# Fitting a nanobody to a greasy loop among charged side chains

This site on a DUF3592 domain-containing protein posed a mixed chemical problem. Its loops offered hydrophobic side chains and exposed backbone, while basic and acidic residues lay close by. A binder had to cover the nonpolar surface and still place its polar groups among those charges.

Target sequence: MAGIFLVDSIRLWLHRRNRQKKLQLAQSWPVIAAEVNHWAVVQADEEANAFGVPFQIEAGFHFRLNGEYYGGYFRSVALAGGEAERLAKGTPIVNVRYNPANPDAVAVLAEDNTSSLPFKVFSS

Starting nanobody: QVQLQESGGGLVQAGGSLRLSCAGSGRTDILDYMAWFRQAPGKEREFVSSIVLFTDETVYRDSVKGRFTIARDNAANAVYLQMNSLKPEDTAVYYCAALDDEESETYWGQGTQVTVSS

The predicted pose of the binder on its target:
């Protein structure tokens, strides 16, 4: 039992560390305005639901570089009732960063989208 | 790494008003929501109101809509709950709470007693 809990804690800690390291690297990556090409409104987790914000926006995006298409996904922080659906429909563009040496490597940072989106994104 | 401190609780007659305040300190930049919960003796803790810090969108439990207002003071890293038209059933310990949504981590204050007499 204790060993299982320790492995899960280490795995979560490593996931957080790896995300933070990627986001640090992405600070030097160029930013592009990507087209949001689909949306889903999904249920948020139990913690957000308890705060009265039961919905999240999940969205896919794409952009073009030198004739090639690249893309990714992002999620919003949790939102109240009808706001998630309304906001999703009004958001055609998301600012994303891409590794110019490997544009399949992308990041969506909250700091790049504070003035361009009507909701906060999880930096990923 | 976040501390929350409530203030403003007390005794008030039915129909009266109180204003609760919650001051956050520490790493408050990681927080996405702040909220008020309450717990009456012998009952489970219940949601009262929340505010989305990025958008200032507010949510209220039905029984307090129109009577309670949640708002924040950006300069003070504080959230307050204005409670008007208080009823005896509003008597409870009121807790400030905050959520770091990305880490699914909730921070709680110590609570402040609100007592509404008939």
């Amino acid at each position: 039992m204790a060993g299982i809990f320790l492995v899960d804690s280490i795995r979560l800690w490593l996931h957080r560390r790896n995300r933070q390291k990627k986001l640090q690297l992405a600070q030097s990556w160029p930013v592009i305005a990507a087209e949001v090409n689909h949306w889903a409104v999904v249920q948020a987790d139990e913690e957000a639901n308890a705060f009265g914000v039961p919905f999240q926006i999940e969205a896919g995006f794409h952009f073009r570089l030198n004739g090639e298409y690249y893309g990714g996904y992002f999620r919003s922080v949790a939102l109240a009732g009808g706001e998630a659906e309304r906001l999703a429909k009004g958001t055609p563009i998301v600012n994303v960063r891409y590794n110019p040496a490997n544009p399949d490597a992308v990041a969506v940072l909250a700091e790049d989208n504070t003035s361009s989106l009507p909701f906060k994104v999880f930096s990923s | 790494q976040v501390q929350l401190q409530e203030s403003g609780g007390g005794l008030v007659q039915a129909g009266g008003s109180l204003r609760l305040s919650c001051a956050g300190s520490g790493r408050t930049d990681i927080l996405d929501y702040m909220a008020w919960f309450r717990q009456a003796p012998g009952k489970e803790r219940e949601f009262v109101s929340s505010i989305v810090l990025f958008t200032d969108e507010t949510v209220y439990r039905d029984s307090v809509k129109g009577r309670f207002t949640i708002a924040r003071d950006n300069a003070a890293n504080a959230v307050y709950l204005q409670m008007n038209s208080l009823k005896p059933e509003d008597t409870a310990v009121y807790y400030c709470a905050a959520l770091d949504d990305e880490e699914s981590e909730t921070y709680w204050g110590q609570g402040t007693q609100v007592t509404v007499s008939s």

Numbering runs sequentially along each chain and follows no antibody scheme. All structures and changes in binding were computational predictions, and none was checked by measurement. Each trial was compared with the parent, meaning the best design up to that point.

## CDR3 and the arginine-bearing helix

Trial 1 was E102Q. The binder's Glu102 formed a salt bridge with target Arg19, lay against Phe122 and hydrogen-bonded to the backbone of Ser123. With the mutation adopted, the target was predicted to be held more tightly, and this became the parent. Gln102 gave up the salt bridge but kept the other two contacts. A neutral amide may have been cheaper to desolvate beside the aromatic ring.

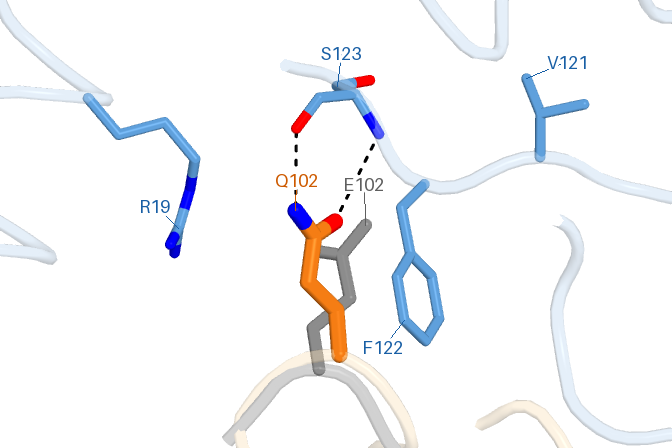
E102Q near target Arg19, Phe122 and Ser123, with the old side chain gray, the new one orange and target residues blue. The close-ups each come from a single predicted structure, whose polar contacts are dashed; only those that persist from model to model count as bonds in the text.

Trial 2, E105Y, replaced a glutamate that paired with target Arg16. The change hurt predicted binding badly, and no reliable complex emerged. Losing the ion pair was a plausible cause, though the ring's bulk could also have mattered.

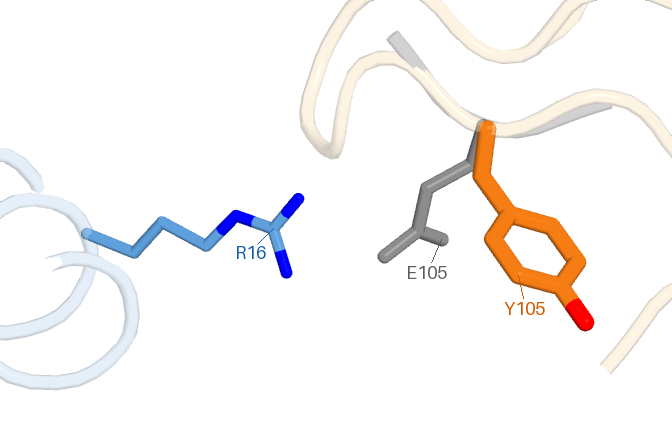
E105Y laid onto the parent's pose, beside target Arg16.

## Around the target's Phe51

Trial 3 combined Y33W+S50T+V59I. The binder's Tyr33 rested on target Phe51, Val53 and Ala78 and hydrogen-bonded to the Ala78 backbone. Its Ser50 bonded to the Phe51 backbone, and its Val59 touched Gly52. This trio tended to worsen modelled binding severely, leaving no trustworthy pose. All three side chains grew, which suggested crowding, but the trial could not single one out.

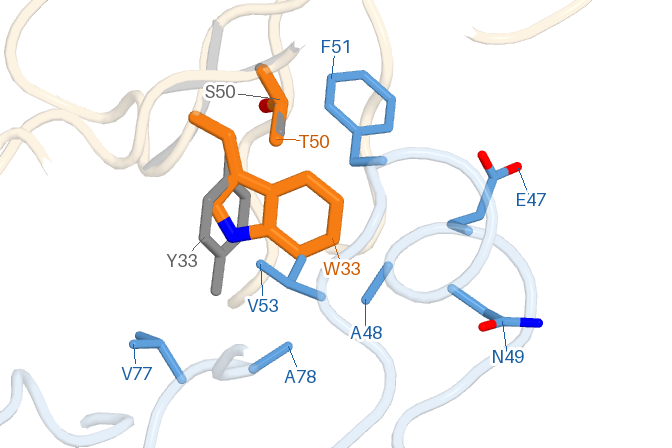
Y33W and S50T laid onto the parent's pose, near target Phe51, Val53 and Ala78.

Trial 4, A98P, altered a binder residue that only grazed target Phe51. With proline there, the predicted hold was far weaker and the placement uncertain. Proline lacks a backbone NH and restricts the chain, so it may have distorted the base of CDR3.

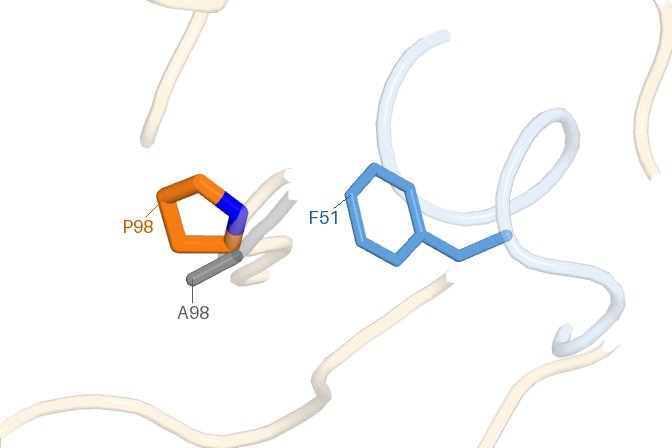
A98P laid onto the parent's pose, beside target Phe51.

Trial 5 was L99D, at a leucine nestled against target Glu47, Ala48 and Phe51. The change did heavy damage to computed binding, and the model found no dependable fit. Aspartate would have removed hydrophobic cover and brought a negative charge up to Glu47, both likely penalties.

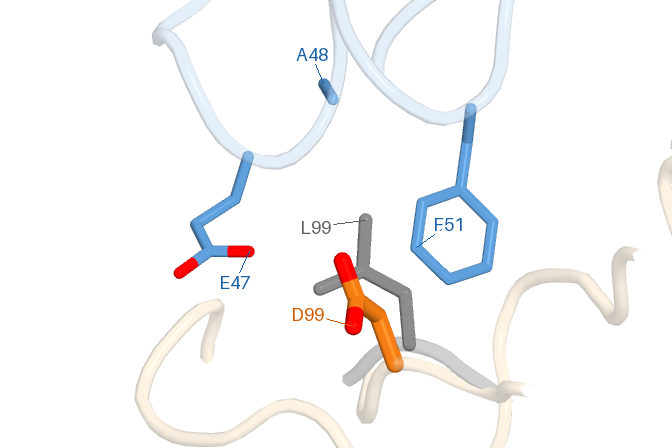
L99D laid onto the parent's pose, with target Glu47, Ala48 and Phe51.

Trial 6, Y33H, revisited the tyrosine lying on target Phe51, Val53 and Ala78. Histidine tended to improve predicted binding and was carried forward. It still met Phe51 and Val53 and kept the Ala78 backbone hydrogen bond, though it no longer packed against that alanine. The binder's Asp32 also gained contact with target Val77. The smaller ring perhaps let the loop settle more comfortably.

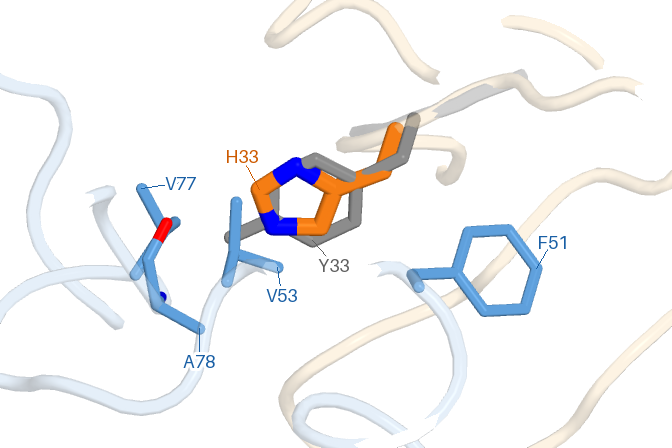
Y33H among target Phe51, Val53, Val77 and Ala78.

## Loops facing the acidic residues and Ala78

Trial 7, S104P, removed a serine that hydrogen-bonded to target Asp45. The target was then expected to be held more weakly. Pro104 merely leaned on Asp45, and the binder's His33 lost its bond to the Ala78 backbone. Those two losses probably counted against it in this parent.

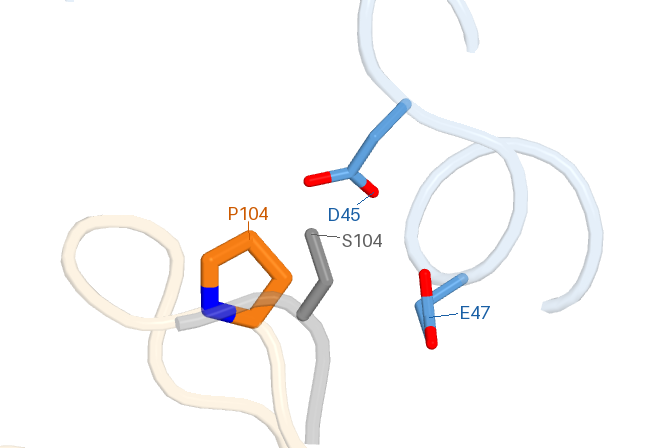
S104P beside target Asp45 and Glu47.

Trial 8 was D101E. The binder's Asp101 bonded to the target's Ala78 backbone and touched Phe122, with the like charge of Asp45 nearby. The change was roughly neutral for predicted binding and was not kept. Glu101 retained all of that and added packing on Val77 and Ala78, but the binder's His33 lost its hydrogen bond, possibly cancelling the gain.

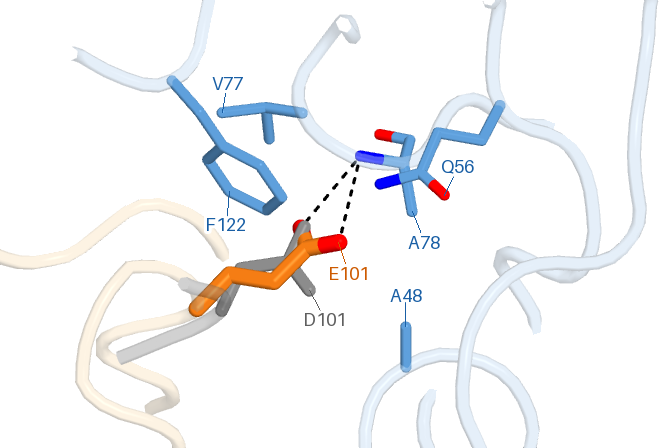
D101E near target Val77, Ala78 and Phe122.

Trial 9, D56G, changed a CDR2 residue with no consistent target contact. It tended to leave modelled binding alone, so the parent stayed. Glycine made no steady contact either. The binder's Thr55 gained a hydrogen bond to target Glu83, while several packing contacts elsewhere dropped away.

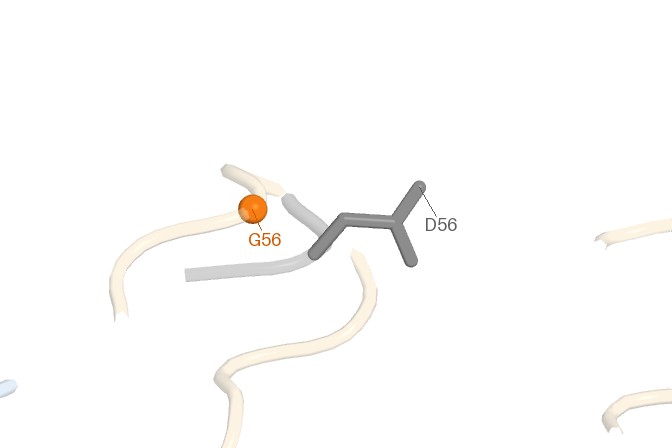
D56G, with no target residue close enough to draw.

## CDR1 and the target's Val77

Trial 10, H33W, replaced the histidine that touched target Phe51 and Val53 and bonded to the Ala78 backbone. With tryptophan adopted, the predicted grip was much weaker and no credible pose remained. This mutation alone could therefore have accounted for trial 3. Histidine beat tyrosine and tryptophan fell far behind, suggesting limited room here.

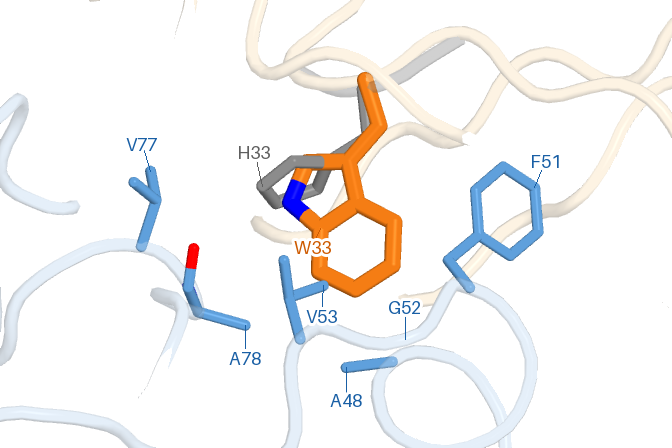
H33W laid onto the parent's pose, near target Phe51, Val53 and Ala78.

Trial 11, D32Y, swapped an aspartate that touched target Val77 and formed a salt bridge with Lys120. The change sharply hurt computed binding. Tyr32 lay against both residues, but packing apparently could not make up for the ion pair. The binder's Phe54 also lost touch with target Thr114.

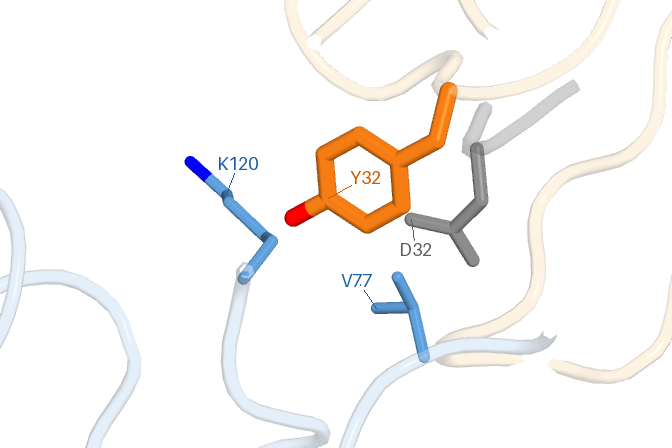
D32Y beside target Val77 and Lys120.

## The charged rim and the CDR2 contacts

Trial 12, Q102E, reversed the earlier mutation at a glutamine that touched target Phe122 and bonded to the Ser123 backbone. The reversal tended to worsen predicted binding. Glu102 regained the Arg19 salt bridge but lost the backbone bond. Glutamine had now come out ahead in two backgrounds, so this ion pair seemed not to repay its cost.

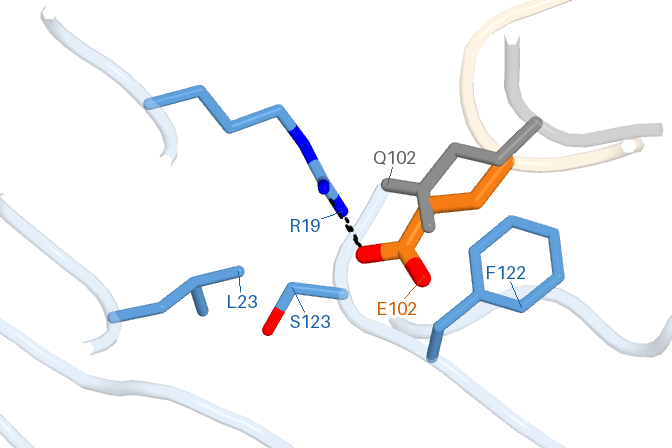
Q102E near target Arg19, Phe122 and Ser123.

Trial 13 was D32F+E57T+E103R. The binder's Asp32 paired with target Lys120, its Glu57 touched Ala80 near the like-charged Glu83, and its Glu103 bridged to Arg16 and Arg19. With all three adopted, the target was predicted to be held far more weakly. Phe32 packed on Val77 and Lys120, Thr57 hydrogen-bonded to Glu83, and Arg103 only brushed the basic helix. The lost salt bridges and an arginine facing arginines were likely causes, although their shares could not be separated.

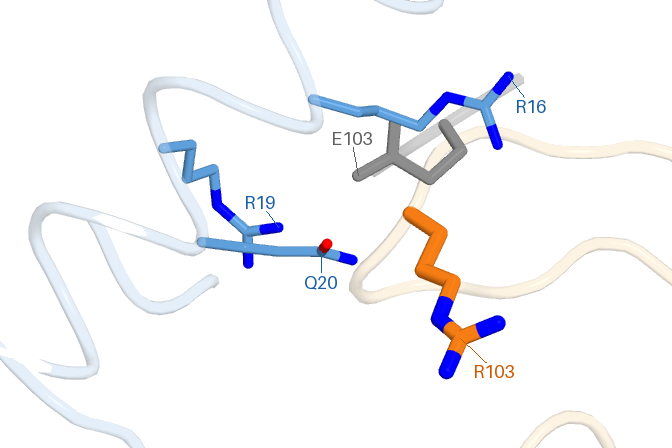
E103R facing target Arg16, Arg19 and Gln20.

Trial 14, S50Y, replaced the serine bonded to the backbone of target Phe51. The change was very harmful to modelled binding, with no convincing placement. A tyrosine probably could not fit where a small hydroxyl had reached the target's main chain.

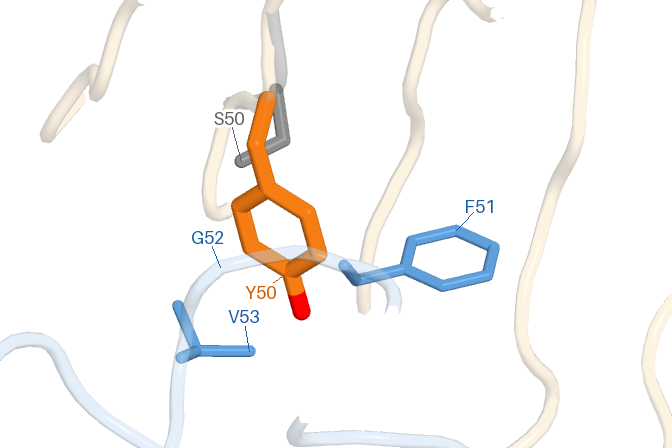
S50Y laid onto the parent's pose, with target Phe51, Gly52 and Val53.

Trial 15 combined E57A+D101E+S104P. The binder's Glu57 sat on target Ala80 near Glu83, its Asp101 contacted Ala78 and Phe122, and its Ser104 bonded to Asp45. Together these tended to improve predicted binding, and all three entered the parent.

Ala57 scarcely reached the target, and Pro104 had no steady contact. Glu101 packed on target Val77 and Ala78, kept the backbone bond and no longer lay close to Asp45. The binder's Thr55 bonded to Glu83, and its Phe54 added Pro118. Relief of two like-charge approaches may have helped. Still, D101E alone had been neutral, S104P alone unfavorable and E57A never tested alone, so the credit belonged to the combination.

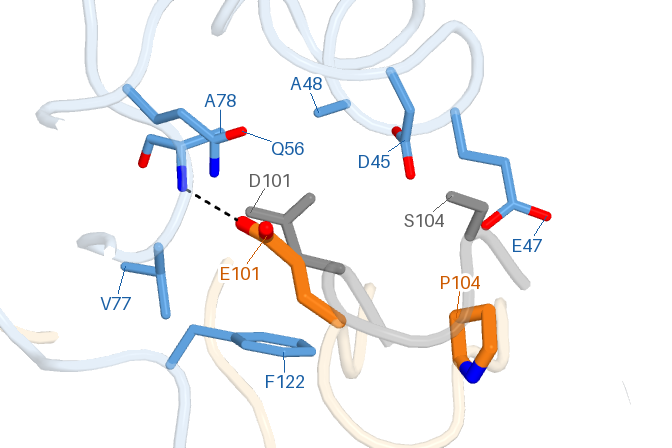
D101E and S104P near target Asp45, Val77 and Ala78.

## Near the target's Lys120 and Ala78

Trial 16, L31I, altered a leucine that just skimmed target Lys120. With isoleucine, the target was expected to be held about equally tightly, and the parent stood. The contact stayed marginal, as might be expected of a similar side chain at the periphery.

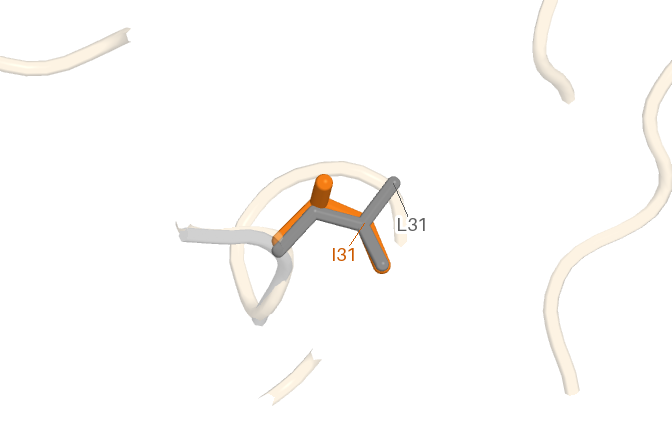
L31I, with no target residue close enough to draw.

Trial 17, E101R, reversed the charge of the glutamate that lay on target Val77 and Ala78 and bonded to the latter's backbone. The change greatly hurt predicted binding. Arg101 formed a salt bridge with target Asp45 but abandoned the earlier contacts. The backbone bond, which both acids had made, was probably worth more than the new pair.

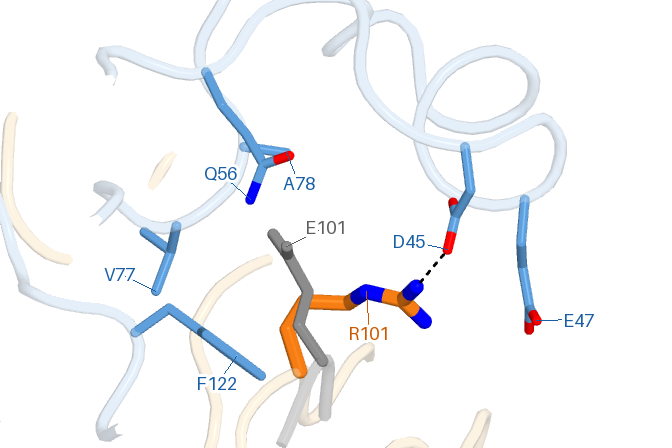
E101R near target Asp45, Val77 and Ala78.

Trial 18 was F54D+A98I+E103Y. The binder's Phe54 lay on target Thr114, Pro118, Phe119 and Lys120, its Ala98 grazed Phe51, and its Glu103 paired with Arg16. This set tended to worsen computed binding drastically and gave no reliable pose. Lost aromatic packing, crowding and a broken salt bridge could each have contributed.

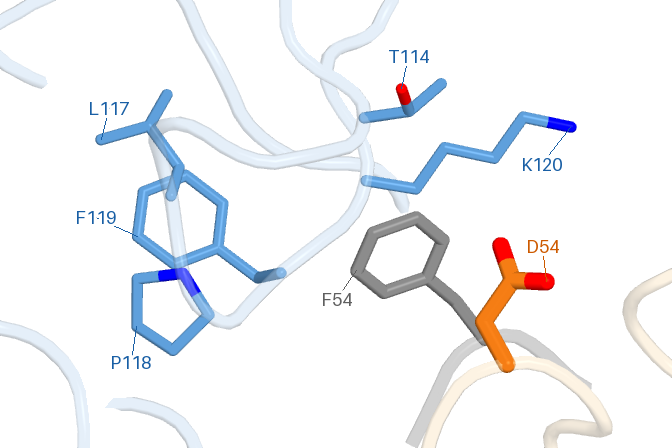
F54D laid onto the parent's pose, near target Thr114, Pro118, Phe119 and Lys120.

## What this target wants from a binder

The best design came from trial 15 and carried Y33H+E57A+D101E+E102Q+S104P. It had a confidently modelled interface and was predicted to bind far better than the start.

Final nanobody: QVQLQESGGGLVQAGGSLRLSCAGSGRTDILDHMAWFRQAPGKEREFVSSIVLFTDATVYRDSVKGRFTIARDNAANAVYLQMNSLKPEDTAVYYCAALDEQEPETYWGQGTQVTVSS

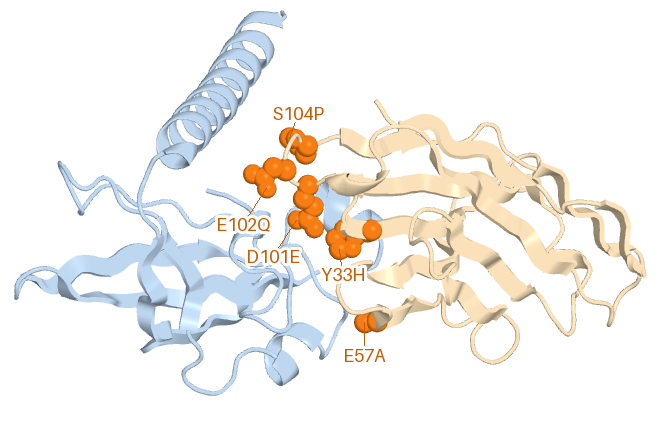
The final complex, with the target pale blue, the binder pale orange and side chains that differ from the start as orange spheres.

The predictions favored a close, mostly nonpolar enclosure for target Phe51, supplied by the binder's His33, Ala35, Phe37, Phe47, Ala97, Leu99 and Thr106. Within it they preferred a compact hydrogen-bonding ring at 33, a small serine at 50 and a hydrophobic side chain at 99. The binder's Phe54 covered a second patch around target Phe119, though it was never varied alone.

Among the binder's polar positions, the models favored an acid at 32 for target Lys120, an acid at 101 for the Ala78 backbone and neutral glutamine at 102 beside Phe122. Glutamates at 103 and 105, facing the basic helix, also looked worth keeping, although 103 changed only in combinations. Ala57 and Pro104 were supported only as a package with Glu101.

The predictions argued against bulky rings at binder positions 33 and 50, proline at 98, aspartate at 99 and arginine at 101. A new salt bridge was no guarantee of tighter modelled binding, particularly when it cost a hydrogen bond to the target's backbone.